The target is a DUF2383 domain-containing protein from Mycoplasmatota.

Target sequence: MANSQNLQKWSEAIFLNQAKIGEVMAKLEDEREFSLKECLKNGIKIHKRHRELLQEVSLANDWASIDDVVNVNKRIWEKFQAKKLKTKEAKIKTVIDATYNSMKTIEHFLLMFKQASPKVKEEVHHLRQGYLAFIDDLHSFSGE

Starting binder: SEALEILEEFREDFERSPEDPSQPVFTFFFLTFHFAPLFDDPGVAERVDAIVDRMVDAMDDEEGFADRAREAADALFDLLLDELREEERR

The predicted pose of the binder on its target:
Amino acid sequence: MANSQNLQKWSEAIFLNQAKIGEVMAKLEDEREFSLKECLKNGIKIHKRHRELLQEVSLANDWASIDDVVNVNKRIWEKFQAKKLKTKEAKIKTVIDATYNSMKTIEHFLLMFKQASPKVKEEVHHLRQGYLAFIDDLHSFSGE
Amino acid sequence: SEALEILEEFREDFERSPEDPSQPVFTFFFLTFHFAPLFDDPGVAERVDAIVDRMVDAMDDEEGFADRAREAADALFDLLLDELREEERR
Repeated sequence: MANSQNLQKWSEAIFLNQAKIGEVMAKLEDEREFSLKECLKNGIKIHKRHRELLQEVSLANDWASIDDVVNVNKRIWEKFQAKKLKTKEAKIKTVIDATYNSMKTIEHFLLMFKQASPKVKEEVHHLRQGYLAFIDDLHSFSGE
Repeated sequence: SEALEILEEFREDFERSPEDPSQPVFTFFFLTFHFAPLFDDPGVAERVDAIVDRMVDAMDDEEGFADRAREAADALFDLLLDELREEERR
């Protein structure tokens, strides 16, 4: 069984990276294409729900507030965005890839947090399905 | 390359902050979310997954987790830097 402090650190790291993904999606939402905007609205809701689940689990376990997580790696993240995420296509690719990794972290979370309530387990299944649908939709906006 | 330059700088930042076990975990996920996907290579993905499995296994090791998390982050840096340097030689 995963140690509670270690599981807390795992959750905080995922929460921070979810926020970074959210920043990229917000920049993509400025596109004037209605179908892309609608797709991103759904993706933003799913990623936000993932962060909310992490907050709920943190509160349920009396961990420190996840909202107090320091923005680690901020300088590197800003440089990565400026150099590697210049184009719409690059942003879409990074959102797809990061969403896929977010989905994999949910699967690891269930394995490590074996005492998760039936409600949390059901929410994880909904998040996984939402992520798969979002990835599939977002692929239609990928250039070749 | 820009990716190599950024990753080298990231590793320097990582090495300057040795004391907080949370920092390796944040760094590890940042690398897996944003740098590992730069490679469209199943072999790289498989090696990344093996390192992720080591992190998952470390989660129940209360006394050893900090060291093992740092080792996993270092392994991921090694993997990604080696791959980027190899690409530049081609």

All structures and binding effects described here are computed, not measured.

We begin with the starting binder as our template and make H34L+V56W. Binder H34 rests against target W77 and F80, and V56 against target W10 and H108. This mutant is a far poorer predicted binder, with no reliable placement on the target. Tryptophan may be too bulky for the valine's space, but we cannot separate the two mutations.

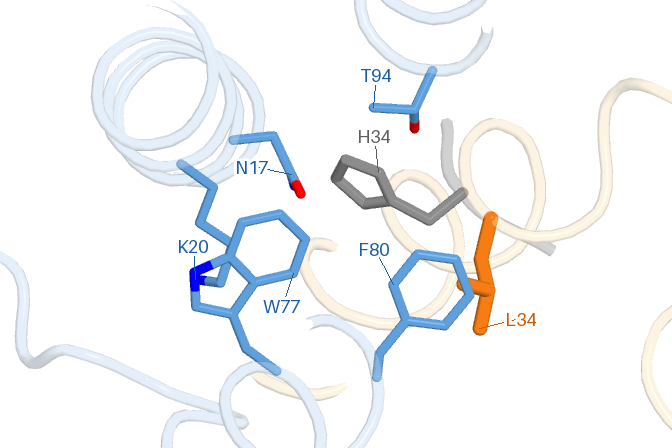
H34L near target W77 and F80, with the old side chain gray, the new one orange and target residues blue. These views use one predicted model apiece and draw its polar contacts as dashes; the text goes by what most predictions agree on, which may be fewer bonds.

Next comes F26K+M59A. Binder F26 lies against target E12, A13, L16, V69 and V72, while M59 touches target A2, N6, L7, W10 and M112. The modelled interaction gets stronger, and this becomes the template. K26 keeps A13, L16 and V72 and adds a hydrogen bond to the backbone of target V70. A59 retains M112 and the backbone hydrogen bonds to target N3 and N6. Nearby, binder F65 reaches target W10, and the D61 backbone bonds to target N6. Lysine offers a greasy stem with a polar tip, and alanine may let its neighbors settle closer; either could explain the gain.

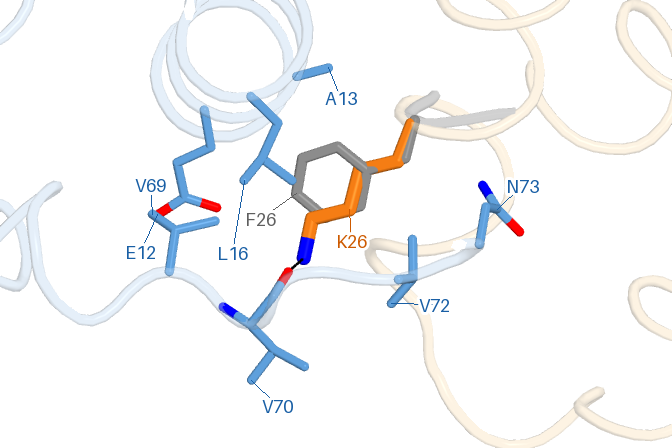
F26K with target A13, L16, V70 and V72.

In F35E+P37A, we replace a binder phenylalanine that contacts target I76 and F80, and a proline that meets target D97 and bonds through its backbone to K93. By the model, the mutant is much less likely to bind, and its position is uncertain. A charge beside two hydrophobic side chains is a plausible cause.

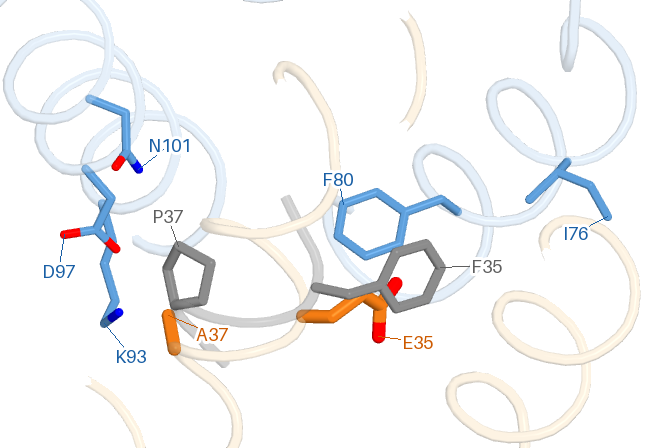
F35E+P37A near target I76, F80, K93 and D97.

Now consider E2I+F65R. Binder E2 touches target K83 and forms a salt bridge with K86; F65 sits against target N6, K9 and W10. We expect a much weaker binder here. It docks differently, with I2 on target M112 and R65 close to the like charge of target K93. Giving up both a salt bridge and an aromatic contact may undermine the original arrangement.

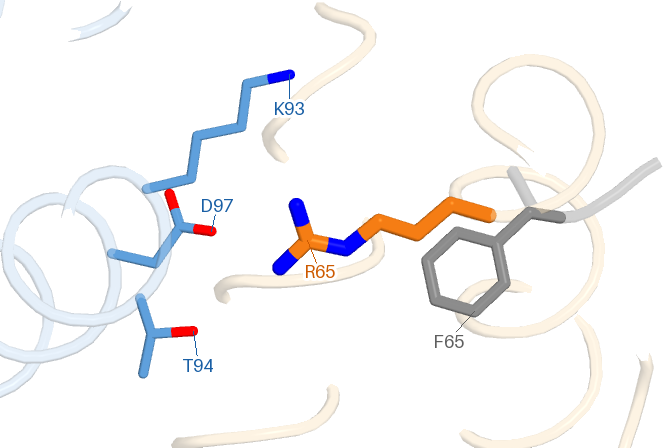
F65R with target K93, T94 and D97.

F35R+D60N returns to the binder ring on target I76 and F80, and also alters a loop aspartate that only grazes the target's N-terminus. The modelled interaction gets far weaker, leaving no dependable structure of the complex. Both charges have now fared badly at position 35, suggesting a preference for a nonpolar group, though neither came alone.

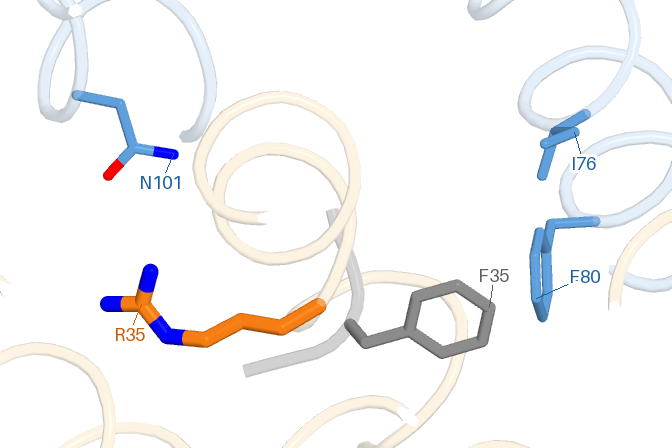
F35R beside target I76 and F80.

Take I6N+E9K+F65V. Binder I6 leans on target K79 and K83, E9 forms salt bridges with target R75 and K79, and F65 covers target W10. The result is a far poorer predicted binder with no settled orientation. E9K would put a positive charge in front of two others, so repulsion probably contributes.

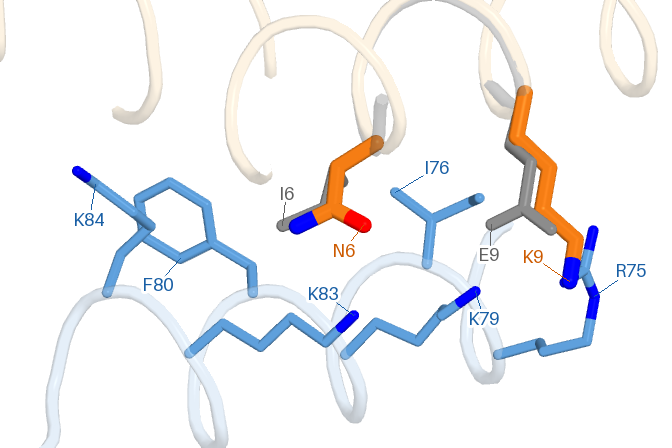
I6N+E9K near target R75, K79 and K83.

With E2R+D13I+A59E, we change the binder's partners for target K86 and R75, along with the alanine beside target M112. This mutant is much less likely to bind, by the model, which cannot place it reliably. Two acids that complemented the target's positive charges are gone, and glutamate may fit badly in the alanine's space.

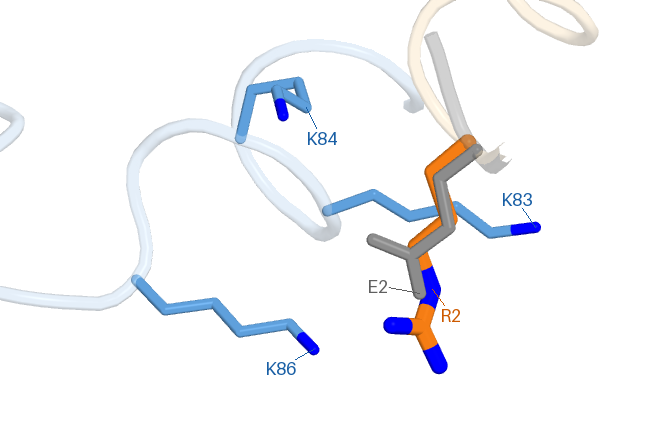
E2R near target K83, K84 and K86.

The next mutant is A3S+F29S+E62L. Binder A3 touches target K84, E62 touches target N3, and F29 nestles among target W10, A13, I14 and T105. It is expected to be a far weaker binder, and no convincing complex emerges. I would suspect F29S first, since serine cannot fill the room a phenyl ring leaves.

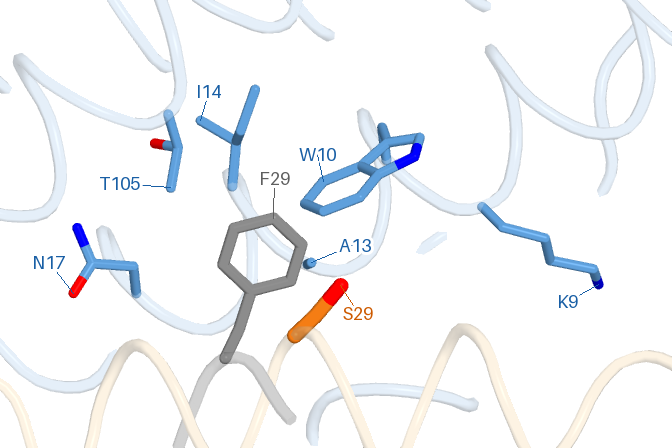
F29S among target W10, A13, I14 and T105.

E9Y+H34M+F65S alters three separate places. Binder E9 pairs with target R75 and K79, H34 now hydrogen-bonds to target N17 while touching W77 and F80, and F65 lies on target W10. The modelled interaction weakens sharply, and the docking is unresolved. The lost acid or the lost ring could account for this, so we learn little about methionine.

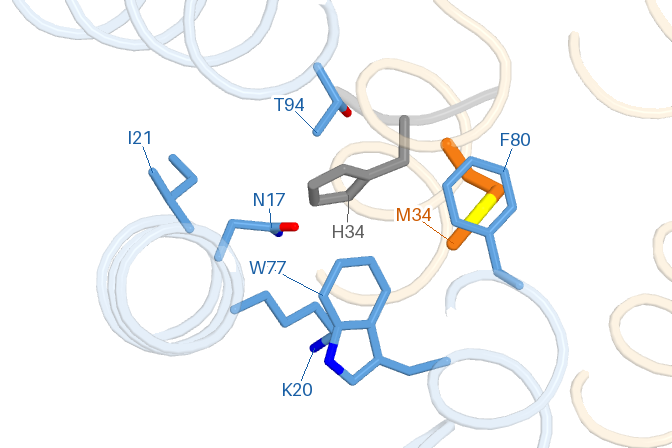
H34M near target N17, W77 and F80.

Then we have E2M+P21K+P37Y. Binder E2 pairs with target K86, P21 brushes target K9, and P37 contacts target K93 and D97. Again we get a much poorer predicted binder, without a trustworthy binding mode. Besides removing a salt bridge, these mutations replace two prolines, which may help shape the binder's backbone.

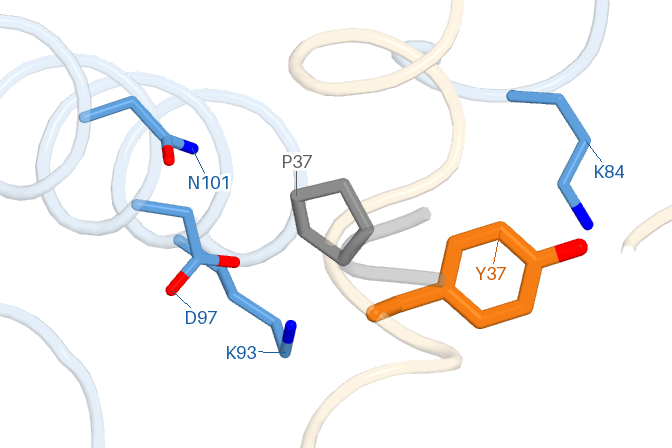
P37Y near target K93 and D97.

In D49E+V56F+F65Y, each side chain grows. Binder D49 forms a salt bridge with target K104, V56 fits against target W10 and H108, and F65 also meets W10. The model finds this mutant far less likely to bind and gives it no clear position. Both aromatic replacements for V56 have now appeared in much weaker mutants, which hints at limited room.

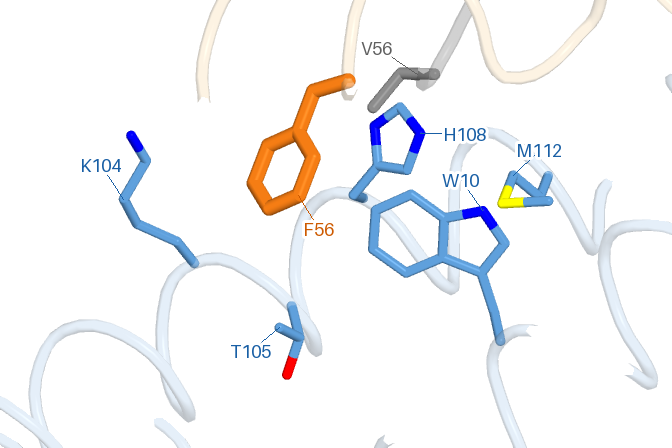
V56F with target W10, H108 and M112.

K26F+F30Q+M55L restores the original residue at 26, removing the lysine that bonds to target V70. Binder F30 contacts target K20, N73, I76 and W77, and M55 touches target W10. A far weaker binder is expected, with no well-defined complex. The starting design accommodated F26, so suspicion falls more on the other mutations, especially the polar replacement for F30.

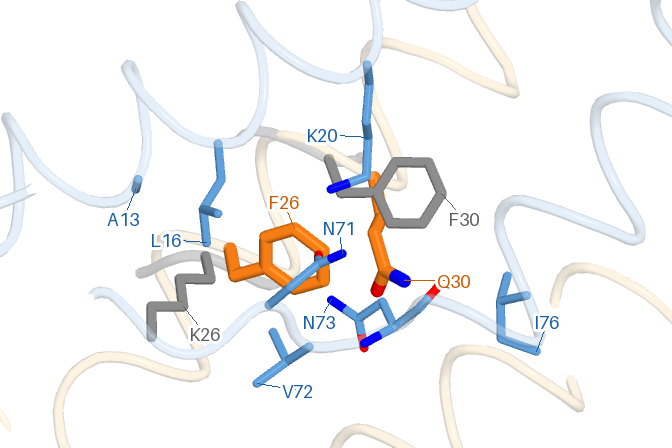
K26F+F30Q near target L16, K20, V72 and I76.

Now to F33W+F35K+A59T. Binder F33 is surrounded by target N17, I21, A98, N101, S102 and T105; F35 lies on target I76 and F80, and A59 beside target M112. The modelled interaction becomes much weaker, and the fit is uncertain. Tryptophan may overfill the site, while position 35 once more carries a charge.

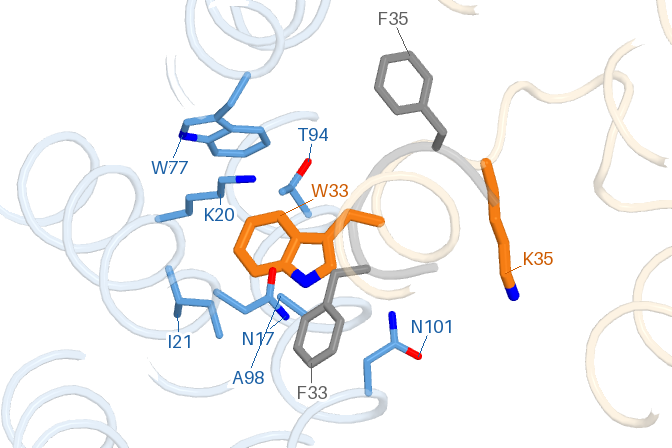
F33W+F35K with target N17, I21, W77 and A98.

E2L+F10Y changes the binder acid beside target K83 and K86, and the ring against target N73 and I76. This is a far poorer predicted binder, for which no reliable arrangement is found. The lost salt bridge may matter, or the added hydroxyl may be hard to accommodate.

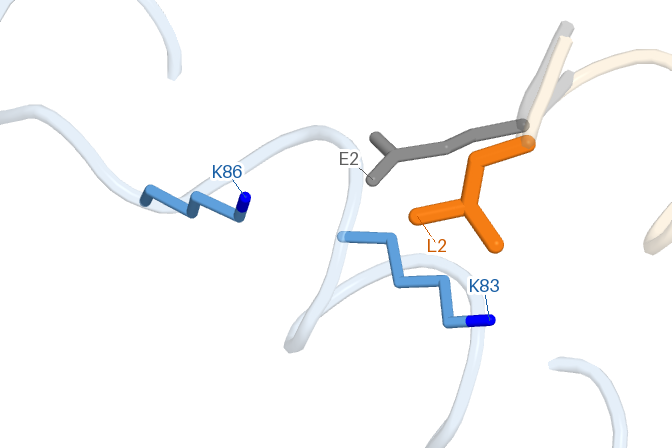
E2L near target K83 and K86.

For F33L+M55F+E62V, recall that binder F33 sits by target I21 and A98, M55 by target W10, and E62 by target N3. By the model, binding is much less likely, and the placement is doubtful. Leucine might underfill the F33 site while phenylalanine crowds W10, but we have no new contacts to check this against.

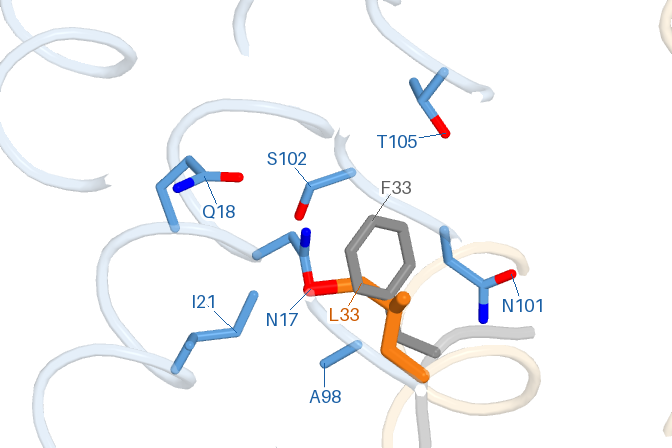
F33L among target N17, I21, A98 and T105.

We turn to D13E+H34L+A45R. Binder D13 pairs with target R75, H34 contacts target N17, W77 and F80, and A45 makes no lasting contact. The mutant is expected to be a stronger binder, and we adopt it as the template. E13 keeps the salt bridge and also reaches target I76. L34 gives up the N17 hydrogen bond but stays on both aromatic rings, and R45 just skims target K104 and H108. The backbone of binder F29 now bonds to N17, and binder I6 shifts from target K83 to F80.

Better nonpolar packing may be responsible, though no single mutation can take credit. H34L was also in our first mutant, so that loss more likely came from V56W or the earlier template.

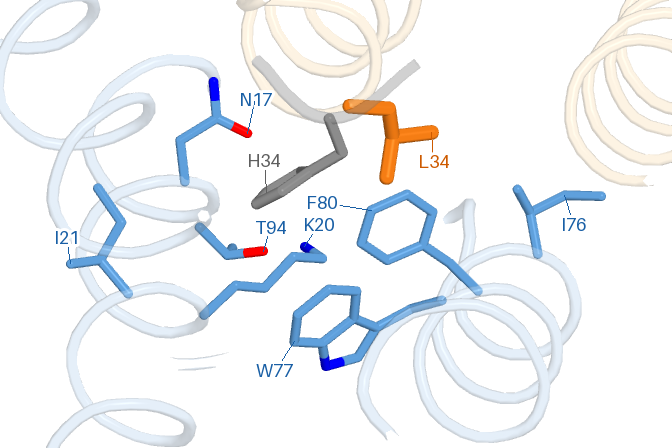
H34L with target N17, W77 and F80.

On this template we make V25I+K26E+T32V. Binder V25 touches target W10, K26 bonds to the target V70 backbone, and T32 hydrogen-bonds to target N101. The modelled interaction gets weaker. I25 adds contacts with target K9 and A13, but E26 and V32 lose their hydrogen bonds, and E26 sits near the negative charge of target E12. Binder L34 also slips off target W77. These losses probably outweigh the extra packing.

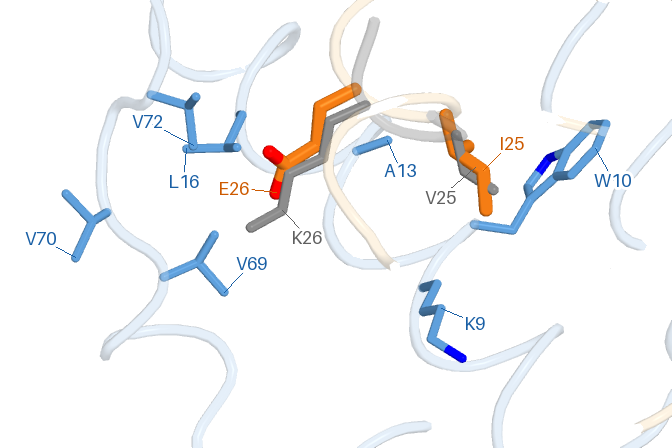
V25I+K26E with target K9, W10, A13 and V70.

In T27L+A36L, binder T27 is only just in reach of target N73, and A36 rests against target D97. The outcome is a much poorer predicted binder that shifts on the target. L27 finds no steady partner, and L36 only grazes target D97 and N101. Binder E9 loses its packing against target R75 and I76, and F10 leaves target N73. The larger side chains may push the helices out of register.

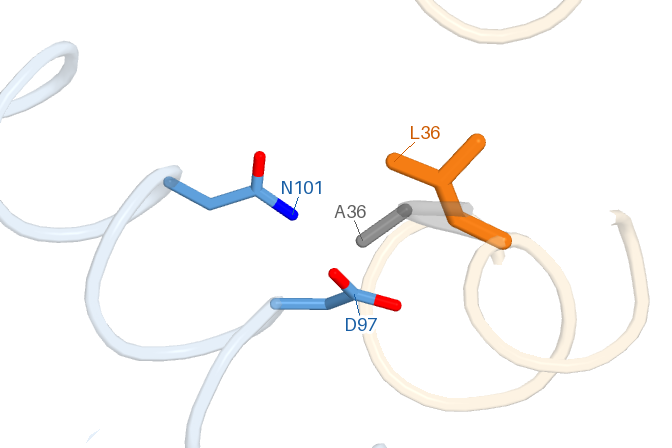
A36L beside target D97 and N101.

The best design therefore carries D13E+F26K+H34L+A45R+M59A. It is a far better predicted binder than the start, and its interface is modelled with confidence.

Final binder: SEALEILEEFREEFERSPEDPSQPVKTFFFLTFLFAPLFDDPGVRERVDAIVDRMVDAADDEEGFADRAREAADALFDLLLDELREEERR

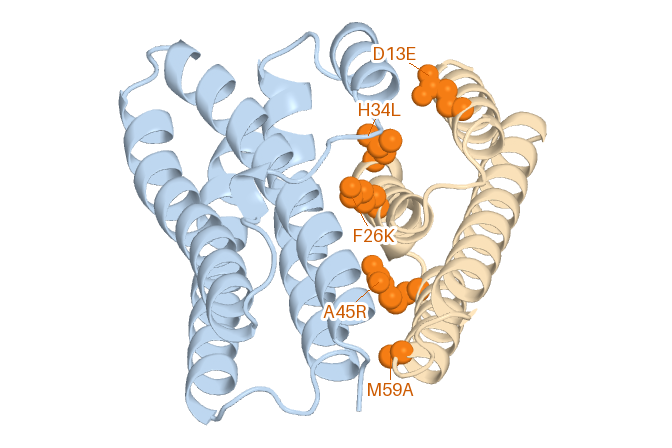
The final complex, with the target pale blue, the binder pale orange and side chains that differ from the start as orange spheres.

So what does this target want? Because mutations always came in groups, our assignments are inferences. The predictions favor a hydrophobic center on the binder's second helix: F29 against target W10 and A13, F30 against I76 and W77, F33 against I21 and A98, and L34 against W77 and F80. Binder V25, V52, M55, V56 and F65 further enclose target W10, with a small residue at 59 letting the backbone bond to target N3 and N6.

Around this center, the predictions favor acids at binder positions 9 and 13, facing target R75 and K79, and keeping E2 near target K83. They also favor hydrogen-bonding side chains at binder 26 and 32, lysine for the target V70 backbone and threonine for N101. They argue against charge at binder position 35, an acid at 26, aromatic bulk at 56, larger residues at 27 and 36 together, and replacing the phenylalanines at 29, 30, 33 and 65.